Fitting an antibody to a HicB family nuclease

How can an antibody grip a surface that mixes exposed strand backbone, greasy side chains and acidic patches? Each calls for different chemistry, and the loops must supply it all at once. The target is an RNase H-like HicB family nuclease from Actinomycetes, possibly a single domain of it.

Target sequence: MQQEVTVPYTVEQDEDGIWNAHAQLRPGVGANGSGDTPDEAVEDLRESLTGLVEAFGVPRQITITVETP

Starting antibody Fv: VH: QVHLVQSGSELKKPGASVKVSCKASGYTNPYYVIKWVRQAPGQGLEWMGWIITGIGKPAYAQGFTGRFVFSLDTSVDTAFLEISSLKTEDTGIYYCATNEKFEWSPRGGFFNENEVWGRGTLVTVSS VL: QSVLTQPPSASGTPGQSVNISCSGSSSNIGRGFVYWYQQLPGTAPKLLIYRNSKRASGVPDRFSGSKSDTSASLAISGLRSEDEADYYCATWDSSLREVLFGGGTKLTVL

Predicted structure:
Amino acid sequence: MQQEVTVPYTVEQDEDGIWNAHAQLRPGVGANGSGDTPDEAVEDLRESLTGLVEAFGVPRQITITVETP
Amino acid sequence: QVHLVQSGSELKKPGASVKVSCKASGYTNPYYVIKWVRQAPGQGLEWMGWIITGIGKPAYAQGFTGRFVFSLDTSVDTAFLEISSLKTEDTGIYYCATNEKFEWSPRGGFFNENEVWGRGTLVTVSS
Amino acid sequence: QSVLTQPPSASGTPGQSVNISCSGSSSNIGRGFVYWYQQLPGTAPKLLIYRNSKRASGVPDRFSGSKSDTSASLAISGLRSEDEADYYCATWDSSLREVLFGGGTKLTVL
């Protein structure tokens, strides 16, 4: 069975020019990805998060609808 | 700051068992990894595997999937390494190590910049 | 068990430079980050270099790391007698899903 898991992330370039993406699957459970471009770093992060979901399970999620500017 | 305190040295005979401890303190993160590394006398570092808080299944390196058991007691933040059916070749220093951050990477596993090591526990197995 | 290949020994004179090599494969050094450890006699290993080239806290800038293809190198410039130690490389092997250490290099400062 497949489930979708949505996780907020950041991506930044370090002093060596490598792109690093970071996300928390839940508080205190972090994942990193790295790449030569922001997109590569995010794809690497997807692999990391997939492994963490296998280990820690799908986190509880709640969906809300908000008005945004 | 995270600190690891390992139990004292052990002298055992072949066929016995040993359980060595690694007490962690100073974590601000509810999740952490405890890594185990062996060093036989005069030899290099040997990766044994790890155990993670919050999930029960430890990961063992090849060669350590039989007589070696990692466990955790999170009520006292202590990891344990148990070795059964001791052999003389099990003689060595057993280190525990951890990271201040719990962070996984497909390029580095749980290795990152803030790694902390215990001082090691000498286990001597001799007839 | 698989290990990364390091020269068993290296030497230099005070003030000189030395490089310690670490050879692996595409599933470990080629894809992953390389870490370097210093082990002074009678002590636990200490992290020197993480993520190929970044110095751990408190490590002098005369220690530097680099990686190219499936090999890595630790460079120590301005050698001092206190650098006499064992040095290990380490990396994550994605095929084995294990950490690999190098066999270690004993550095002597003559």
């Amino acid at each position: 069975m497949q489930q979708e898991v949505t996780v907020p992330y950041t991506v930044e370039q370090d002093e060596d020019g490598i792109w690093n993406a970071h996300a928390q699957l839940r508080p205190g459970v972090g994942a990193n990805g790295s790449g030569d471009t922001p997109d590569e770093a995010v794809e690497d992060l997807r692999e990391s998060l997939t492994g963490l979901v296998e280990a820690f399970g799908v986190p509880r999620q709640i969906t809300i609808t908000v008005e945004t500017p | 700051q995270v600190h690891l305190v390992q139990s004292g040295s052990e002298l055992k005979k072949p066929g016995a068992s040993v359980k060595v401890s690694c007490k962690a303190s100073g974590y601000t993160n509810p999740y952490y990894v405890i890594k185990w590394v062996r060093q036989a006398p005069g030899q290099g570092l040997e990766w044994m595997g790890w155990i993670i808080t919050g999930i029960g299944k430890p990961a063992y390196a090849q060669g350590f999937t039989g007589r070696f058991v990692f466990s955790l007691d999170t009520s006292v933040d202590t990891a344990f390494l148990e070795i059964s059916s001791l052999k003389t070749e099990d003689t060595g220093i057993y280190y525990c190590a951890t990271n201040e951050k719990f962070e996984w990477s497909p390029r580095g596993g749980f290795f990152n910049e803030n790694e902390v090591w215990g001082r090691g526990t000498l286990v001597t197995v001799s007839s | 068990q698989s290990v990364l290949t390091q020269p068993p020994s290296a030497s230099g004179t005070p003030g000189q430079s030395v490089n310690i090599s670490c050879s692996g494969s595409s599933s470990n050094i080629g894809r992953g980050f390389v870490y370097w450890y210093q082990q002074l006699p009678g002590t636990a290993p200490k992290l020197l270099i993480y993520r190929n080239s970044k110095r751990a806290s408190g490590v002098p800038d005369r220690f530097s790391g680099s990686k190219s293809d499936t090999s890595a190198s630790l460079a120590i410039s301005g050698l001092r007698s206190e650098d006499e130690a064992d040095y290990y490389c380490a990396t994550w092997d994605s095929s084995l899903r294990e950490v690999l250490f190098g066999g270690g290099t004993k550095l002597t400062v003559l």

HC and LC mark the antibody's heavy and light chains, numbered sequentially along each chain shown. All structures are computed, and each swap's effect is inferred from the modelled interface rather than measured. Every step is compared with the baseline, the best design so far, and its swaps are kept only where stated.

What does HC p.Phe102Leu do in CDR-H3?

Prediction: The design ranks lower. Phe102 rests against target Val29 and Phe56 and pairs its backbone with Gly30. The variant cannot be placed reliably, so contacts offer no explanation.

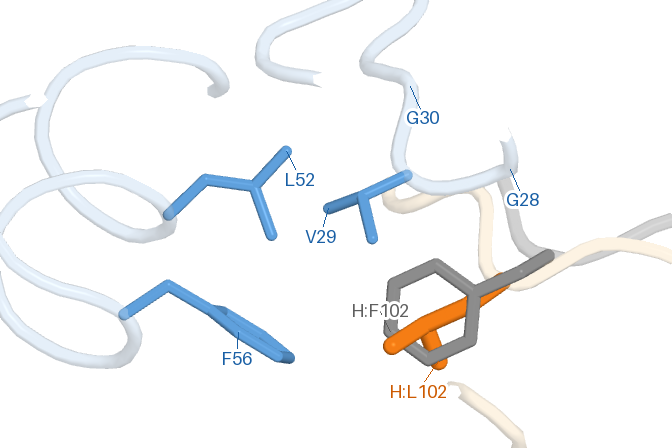
HC p.Phe102Leu near target Val29, Gly30 and Phe56, with the old side chain gray, the new one orange and target residues blue. Dashes in these pictures mark polar contacts in a single prediction; the discussion ignores those that don't recur across predictions.

What about HC p.Ile55Ser in CDR-H2?

Prediction: This swap is expected to enhance affinity and joins the baseline. Isoleucine leans on target Ala55 and Phe56, whereas serine only grazes Ala55. However, HC Ile52 now reaches Phe56 and HC Pro106 reaches Asp44, suggesting that less bulk lets neighbouring loops settle.

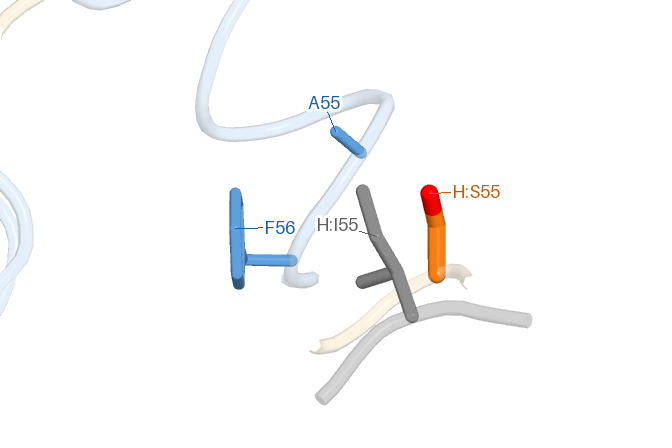
HC p.Ile55Ser beside target Ala55 and Phe56.

How do HC p.Ser55Tyr, HC p.Glu103Ser, LC p.Ser53Asn and LC p.Lys54Ser fare together?

Prediction: They rank far lower, with no dependable pose. In the baseline, HC Glu103 hydrogen-bonds to target His22, LC Lys54 pairs with Asp14, Glu15 and Asp16, and both serines touch only lightly. No single swap can be blamed.

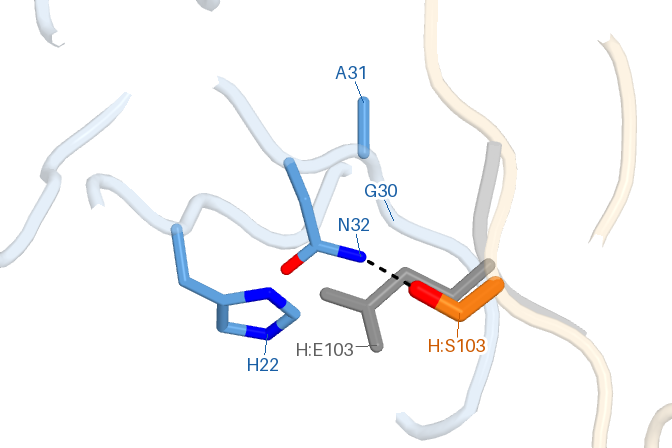
HC p.Glu103Ser near target His22, Gly30, Ala31 and Asn32.

And HC p.Glu103Leu alone?

Prediction: A much weaker binder is expected, and its position is uncertain. Glutamate lies along target Gly30, Ala31 and Asn32 while bonding to His22. Leucine cannot make side-chain hydrogen bonds, which may suit this polar strand surface poorly.

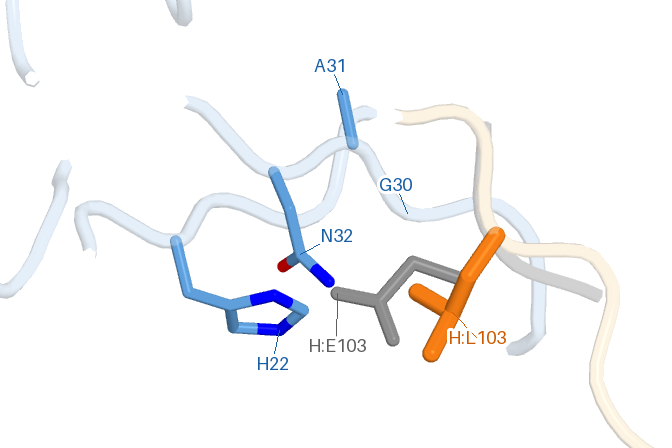
HC p.Glu103Leu near target His22, Gly30, Ala31 and Asn32.

What follows from HC p.Pro106Asp?

Prediction: The rank is about the same. Proline sits against target Asp44 and Glu47. Aspartate makes a backbone hydrogen bond to Ser48, replacing that from HC Trp104, but brings negative charge close to Glu47. Gains and costs may cancel.

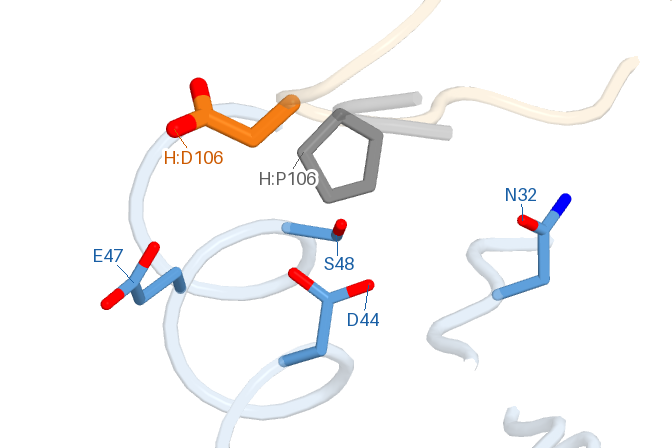
HC p.Pro106Asp beside target Asp44, Glu47 and Ser48.

What happens with LC p.Arg51Met in CDR-L2?

Prediction: Expected affinity is essentially unchanged. Arginine's hydrogen bonds to target Asn20 and Ser34 give way to faint contact, and HC Glu103 loses its bond to His22. These bonds appear dispensable.

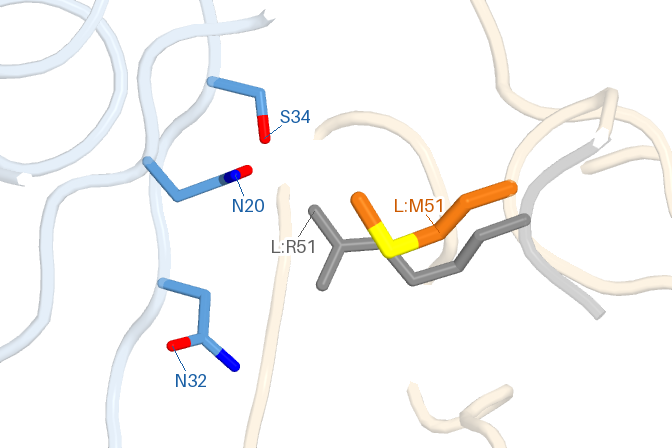
LC p.Arg51Met near target Asn20 and Ser34.

How does HC p.Pro106Ala compare?

Prediction: It is predicted to stabilize the complex and is kept. Alanine retains contact with target Glu47, gives up Asp44 and takes over the backbone bond to Ser48. Like aspartate, it has the backbone NH that proline lacks, but it probably benefits from being uncharged.

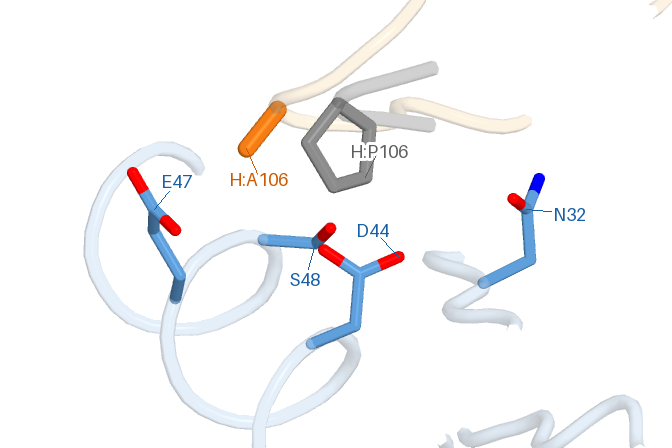
HC p.Pro106Ala beside target Asp44, Glu47 and Ser48.

What is the effect of HC p.Tyr31Asn in CDR-H1?

Prediction: It is predicted to weaken binding. Tyrosine covers target Gly28, Val29 and Phe56, while asparagine reaches only Val29. A short polar group seems a poor cover for this hydrophobic patch.

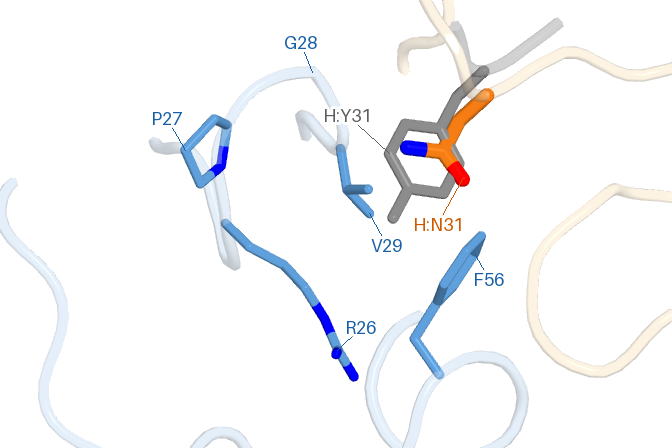
HC p.Tyr31Asn near target Gly28, Val29 and Phe56.

What if HC p.Tyr31Glu, HC p.Ile52Glu, HC p.Phe102Met and LC p.Arg31Tyr come together?

Prediction: The combination ranks lower. HC Glu31 gains a salt bridge to target Arg26 but leaves Phe56, and HC Met102 loses Val29. HC Glu52 puts charge against Phe56, while LC Tyr31 reduces a salt bridge with Glu47 to a hydrogen bond. Poorer hydrophobic cover may contribute, though no swap is isolated.

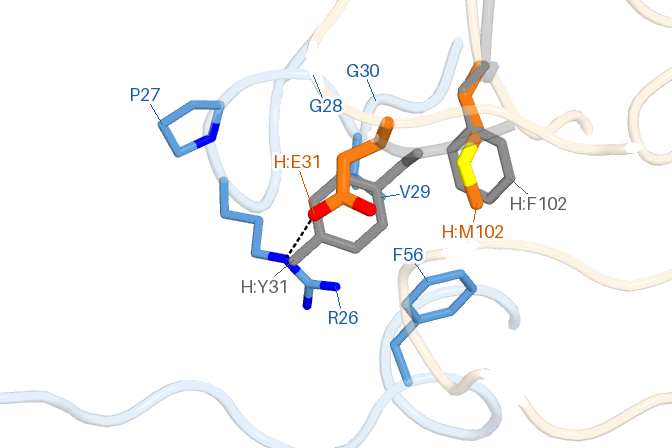
HC p.Tyr31Glu and p.Phe102Met near target Arg26, Val29 and Phe56.

Where does HC p.Tyr31Phe land?

Prediction: It ranks roughly level with the baseline. The ring still meets target Val29 and Phe56, trading Gly28 for Arg26. Given the asparagine result, the ring appears to matter more than the hydroxyl.

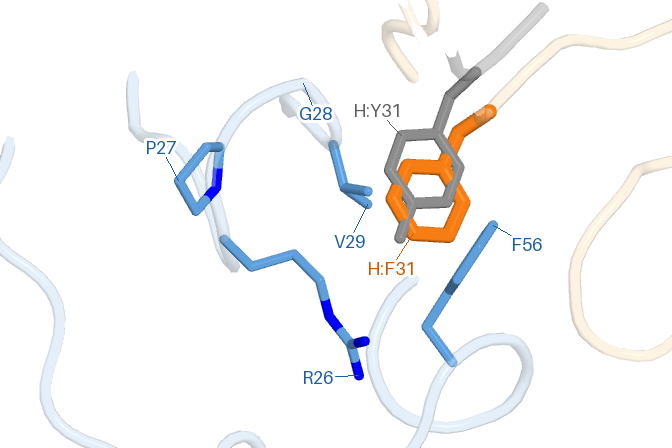
HC p.Tyr31Phe near target Arg26, Val29 and Phe56.

What comes of HC p.Trp104Phe?

Prediction: The design is expected to be a stronger binder and becomes the baseline. Phenylalanine preserves the backbone bonds to target Gly30 and Asn32 and the packing against Ser48 and Leu52, adding Gly51. HC Tyr31 also gains a hydrogen bond to Arg26. The smaller ring may nestle better against the helix, where glycine leaves room.

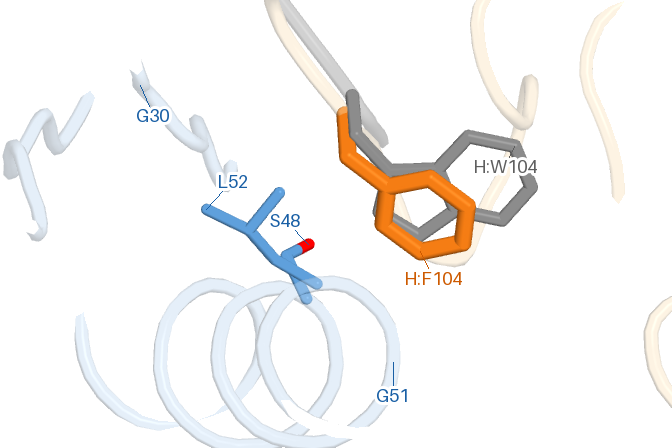
HC p.Trp104Phe beside target Gly30, Ser48, Gly51 and Leu52.

What about combining HC p.Asn29Asp, p.Tyr31Arg, p.Phe104Ala and p.Arg107Ser?

Prediction: The set is predicted to destabilize the complex greatly, and no trustworthy pose emerges. It removes the rings covering target Val29, Phe56 and Leu52, and alters the residues bonding to Gly28 and Ser34. Lost packing is a plausible cause, but the effects cannot be separated.

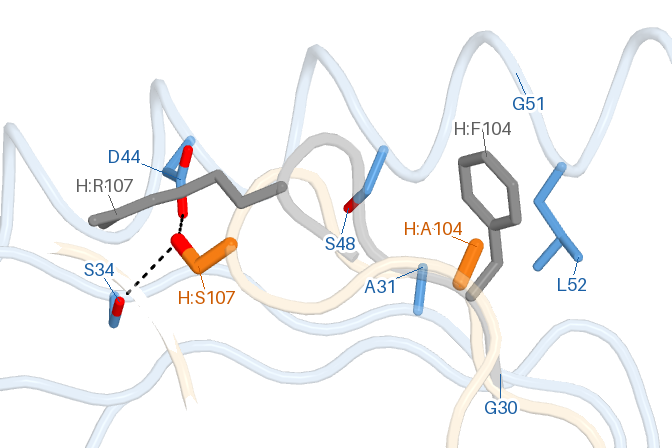
HC p.Phe104Ala and p.Arg107Ser near target Ser34, Asp44, Ser48 and Leu52.

How about HC p.Ser55Phe, p.Glu103Asp, p.Ala106Thr and p.Arg107Pro?

Prediction: These are expected to reduce affinity sharply, leaving the pose unresolved. The original residues hydrogen-bond to target Ala55, His22 and Asn32, Ser48, and Ser34, respectively. Added bulk, a shortened acid or a constrained backbone could each interfere.

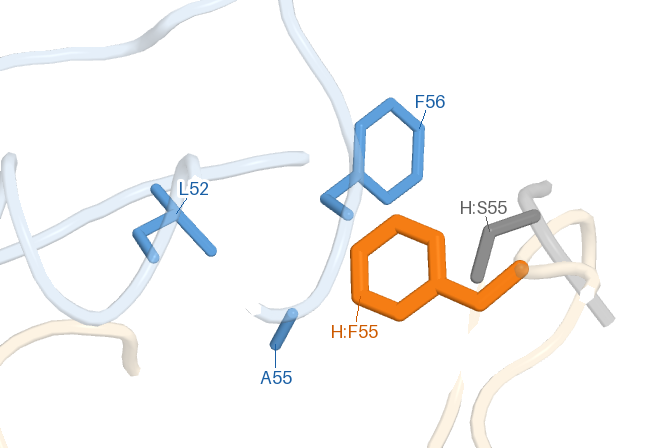
HC p.Ser55Phe, laid onto the earlier design's pose, near target Leu52, Ala55 and Phe56.

What do HC p.Phe102Leu, HC p.Arg107Lys, LC p.Lys54Arg and LC p.Arg97Lys do jointly?

Prediction: They are predicted to strengthen binding, and all enter the baseline. HC Lys107 keeps a bond to target Ser34 and adds a salt bridge with Asp44. LC Arg54 pairs with Asp14 as well as Asp16, and LC Lys97 maintains the pairing with Glu54. HC Leu102 retains phenylalanine's contacts, although this swap ranks lower alone in the starting design. Better charge pairing may help, but credit belongs to the group.

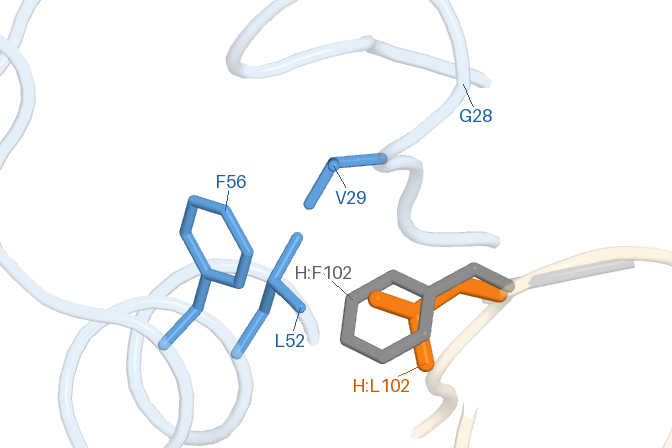
HC p.Phe102Leu near target Val29, Leu52 and Phe56.

What does LC p.Arg54Tyr bring?

Prediction: The rank barely moves. Salt bridges with target Asp14 and Asp16 become a hydrogen bond to Asp16, so a neutral donor seems adequate at this loop.

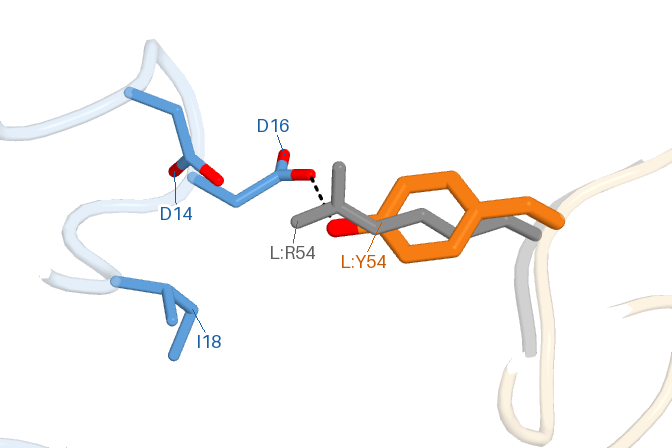
LC p.Arg54Tyr beside target Asp14 and Asp16.

How do HC p.Ala106His, HC p.Lys107Arg, HC p.Phe110Tyr and LC p.Arg54Asn perform?

Prediction: Together they are expected to reduce affinity. HC His106 gains a bond to target Asp44, but HC Arg107 loses Ser34, HC Tyr110 loosens from Ala55, and LC Asn54 abandons the aspartates. HC Asn29 also leaves Gly28. These scattered losses may outweigh the gains, with no clear culprit.

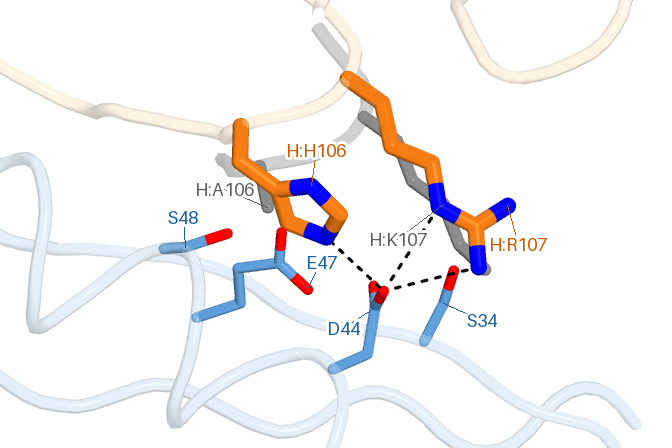
HC p.Ala106His and p.Lys107Arg near target Ser34, Asp44, Glu47 and Ser48.

What about HC p.Lys57Arg?

Prediction: Expected binding stays much the same. Lysine only brushes target Glu54, and arginine brushes Glu54 and Ala55, suggesting a peripheral position.

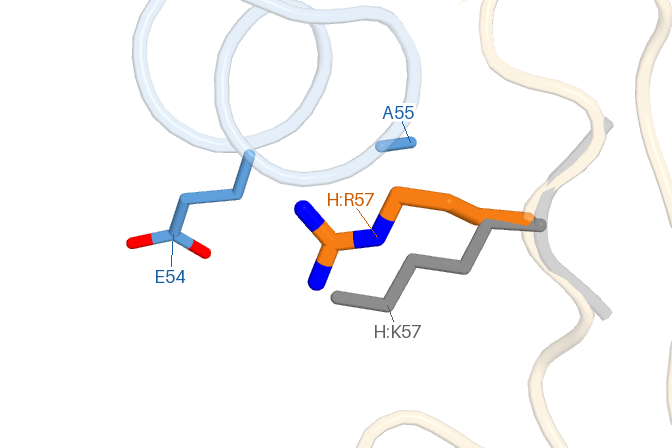
HC p.Lys57Arg near target Glu54 and Ala55.

And HC p.Asn29Ser?

Prediction: The design ranks about equal. Asparagine's hydrogen bond to the target Gly28 backbone gives way to slight contact with Pro27 and Gly28, so that bond probably adds little.

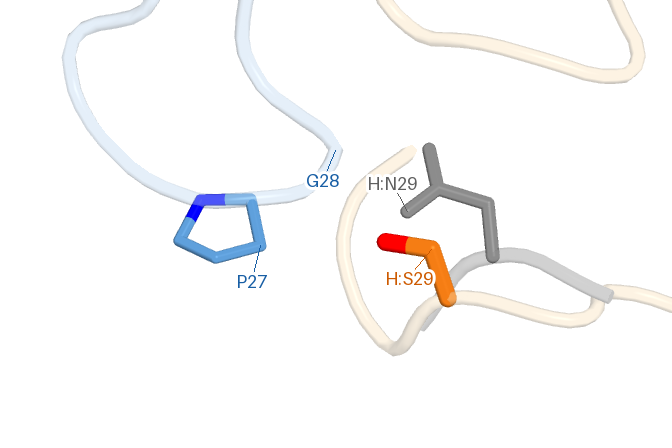
HC p.Asn29Ser beside target Pro27 and Gly28.

The best design overall ranks far higher than the start and has a confidently modelled interface. It carries HC p.Ile55Ser, p.Phe102Leu, p.Trp104Phe, p.Pro106Ala and p.Arg107Lys, with LC p.Lys54Arg and p.Arg97Lys.

Final sequence: VH: QVHLVQSGSELKKPGASVKVSCKASGYTNPYYVIKWVRQAPGQGLEWMGWIITGSGKPAYAQGFTGRFVFSLDTSVDTAFLEISSLKTEDTGIYYCATNEKLEFSAKGGFFNENEVWGRGTLVTVSS VL: QSVLTQPPSASGTPGQSVNISCSGSSSNIGRGFVYWYQQLPGTAPKLLIYRNSRRASGVPDRFSGSKSDTSASLAISGLRSEDEADYYCATWDSSLKEVLFGGGTKLTVL

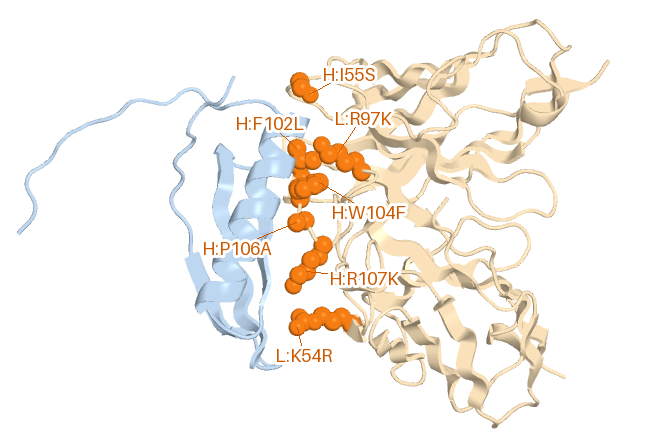
The final complex, with the target pale blue, the binder pale orange and side chains that differ from the start as orange spheres.

What, then, does this target want? The predictions favor a CDR-H3 whose backbone pairs with target Gly30 and Asn32, flanked by hydrophobic packing. That means an aromatic ring at HC 31 and a hydrophobic side chain at HC 102 over Val29 and Phe56, with leucine favored only alongside other swaps. At HC 104, phenylalanine is preferred to tryptophan against Gly51 and Leu52. HC 103 is best left as glutamate, while small side chains suit HC 55 and HC 106.

Around this core, the best design sets positive charges at HC 107, LC 31, LC 54 and LC 97 against target Asp44, Glu47, Asp14 and Asp16, and Glu54, respectively. LC 54 also accepts tyrosine, and HC 29, HC 57 and LC 51 tolerate the swaps tried. The predictions argue against leucine at HC 103 and a short polar residue at HC 31. Less certainly, since these occur only in combinations, they discourage aromatic bulk at HC 55, charge against target Phe56 and removal of the ring at HC 104.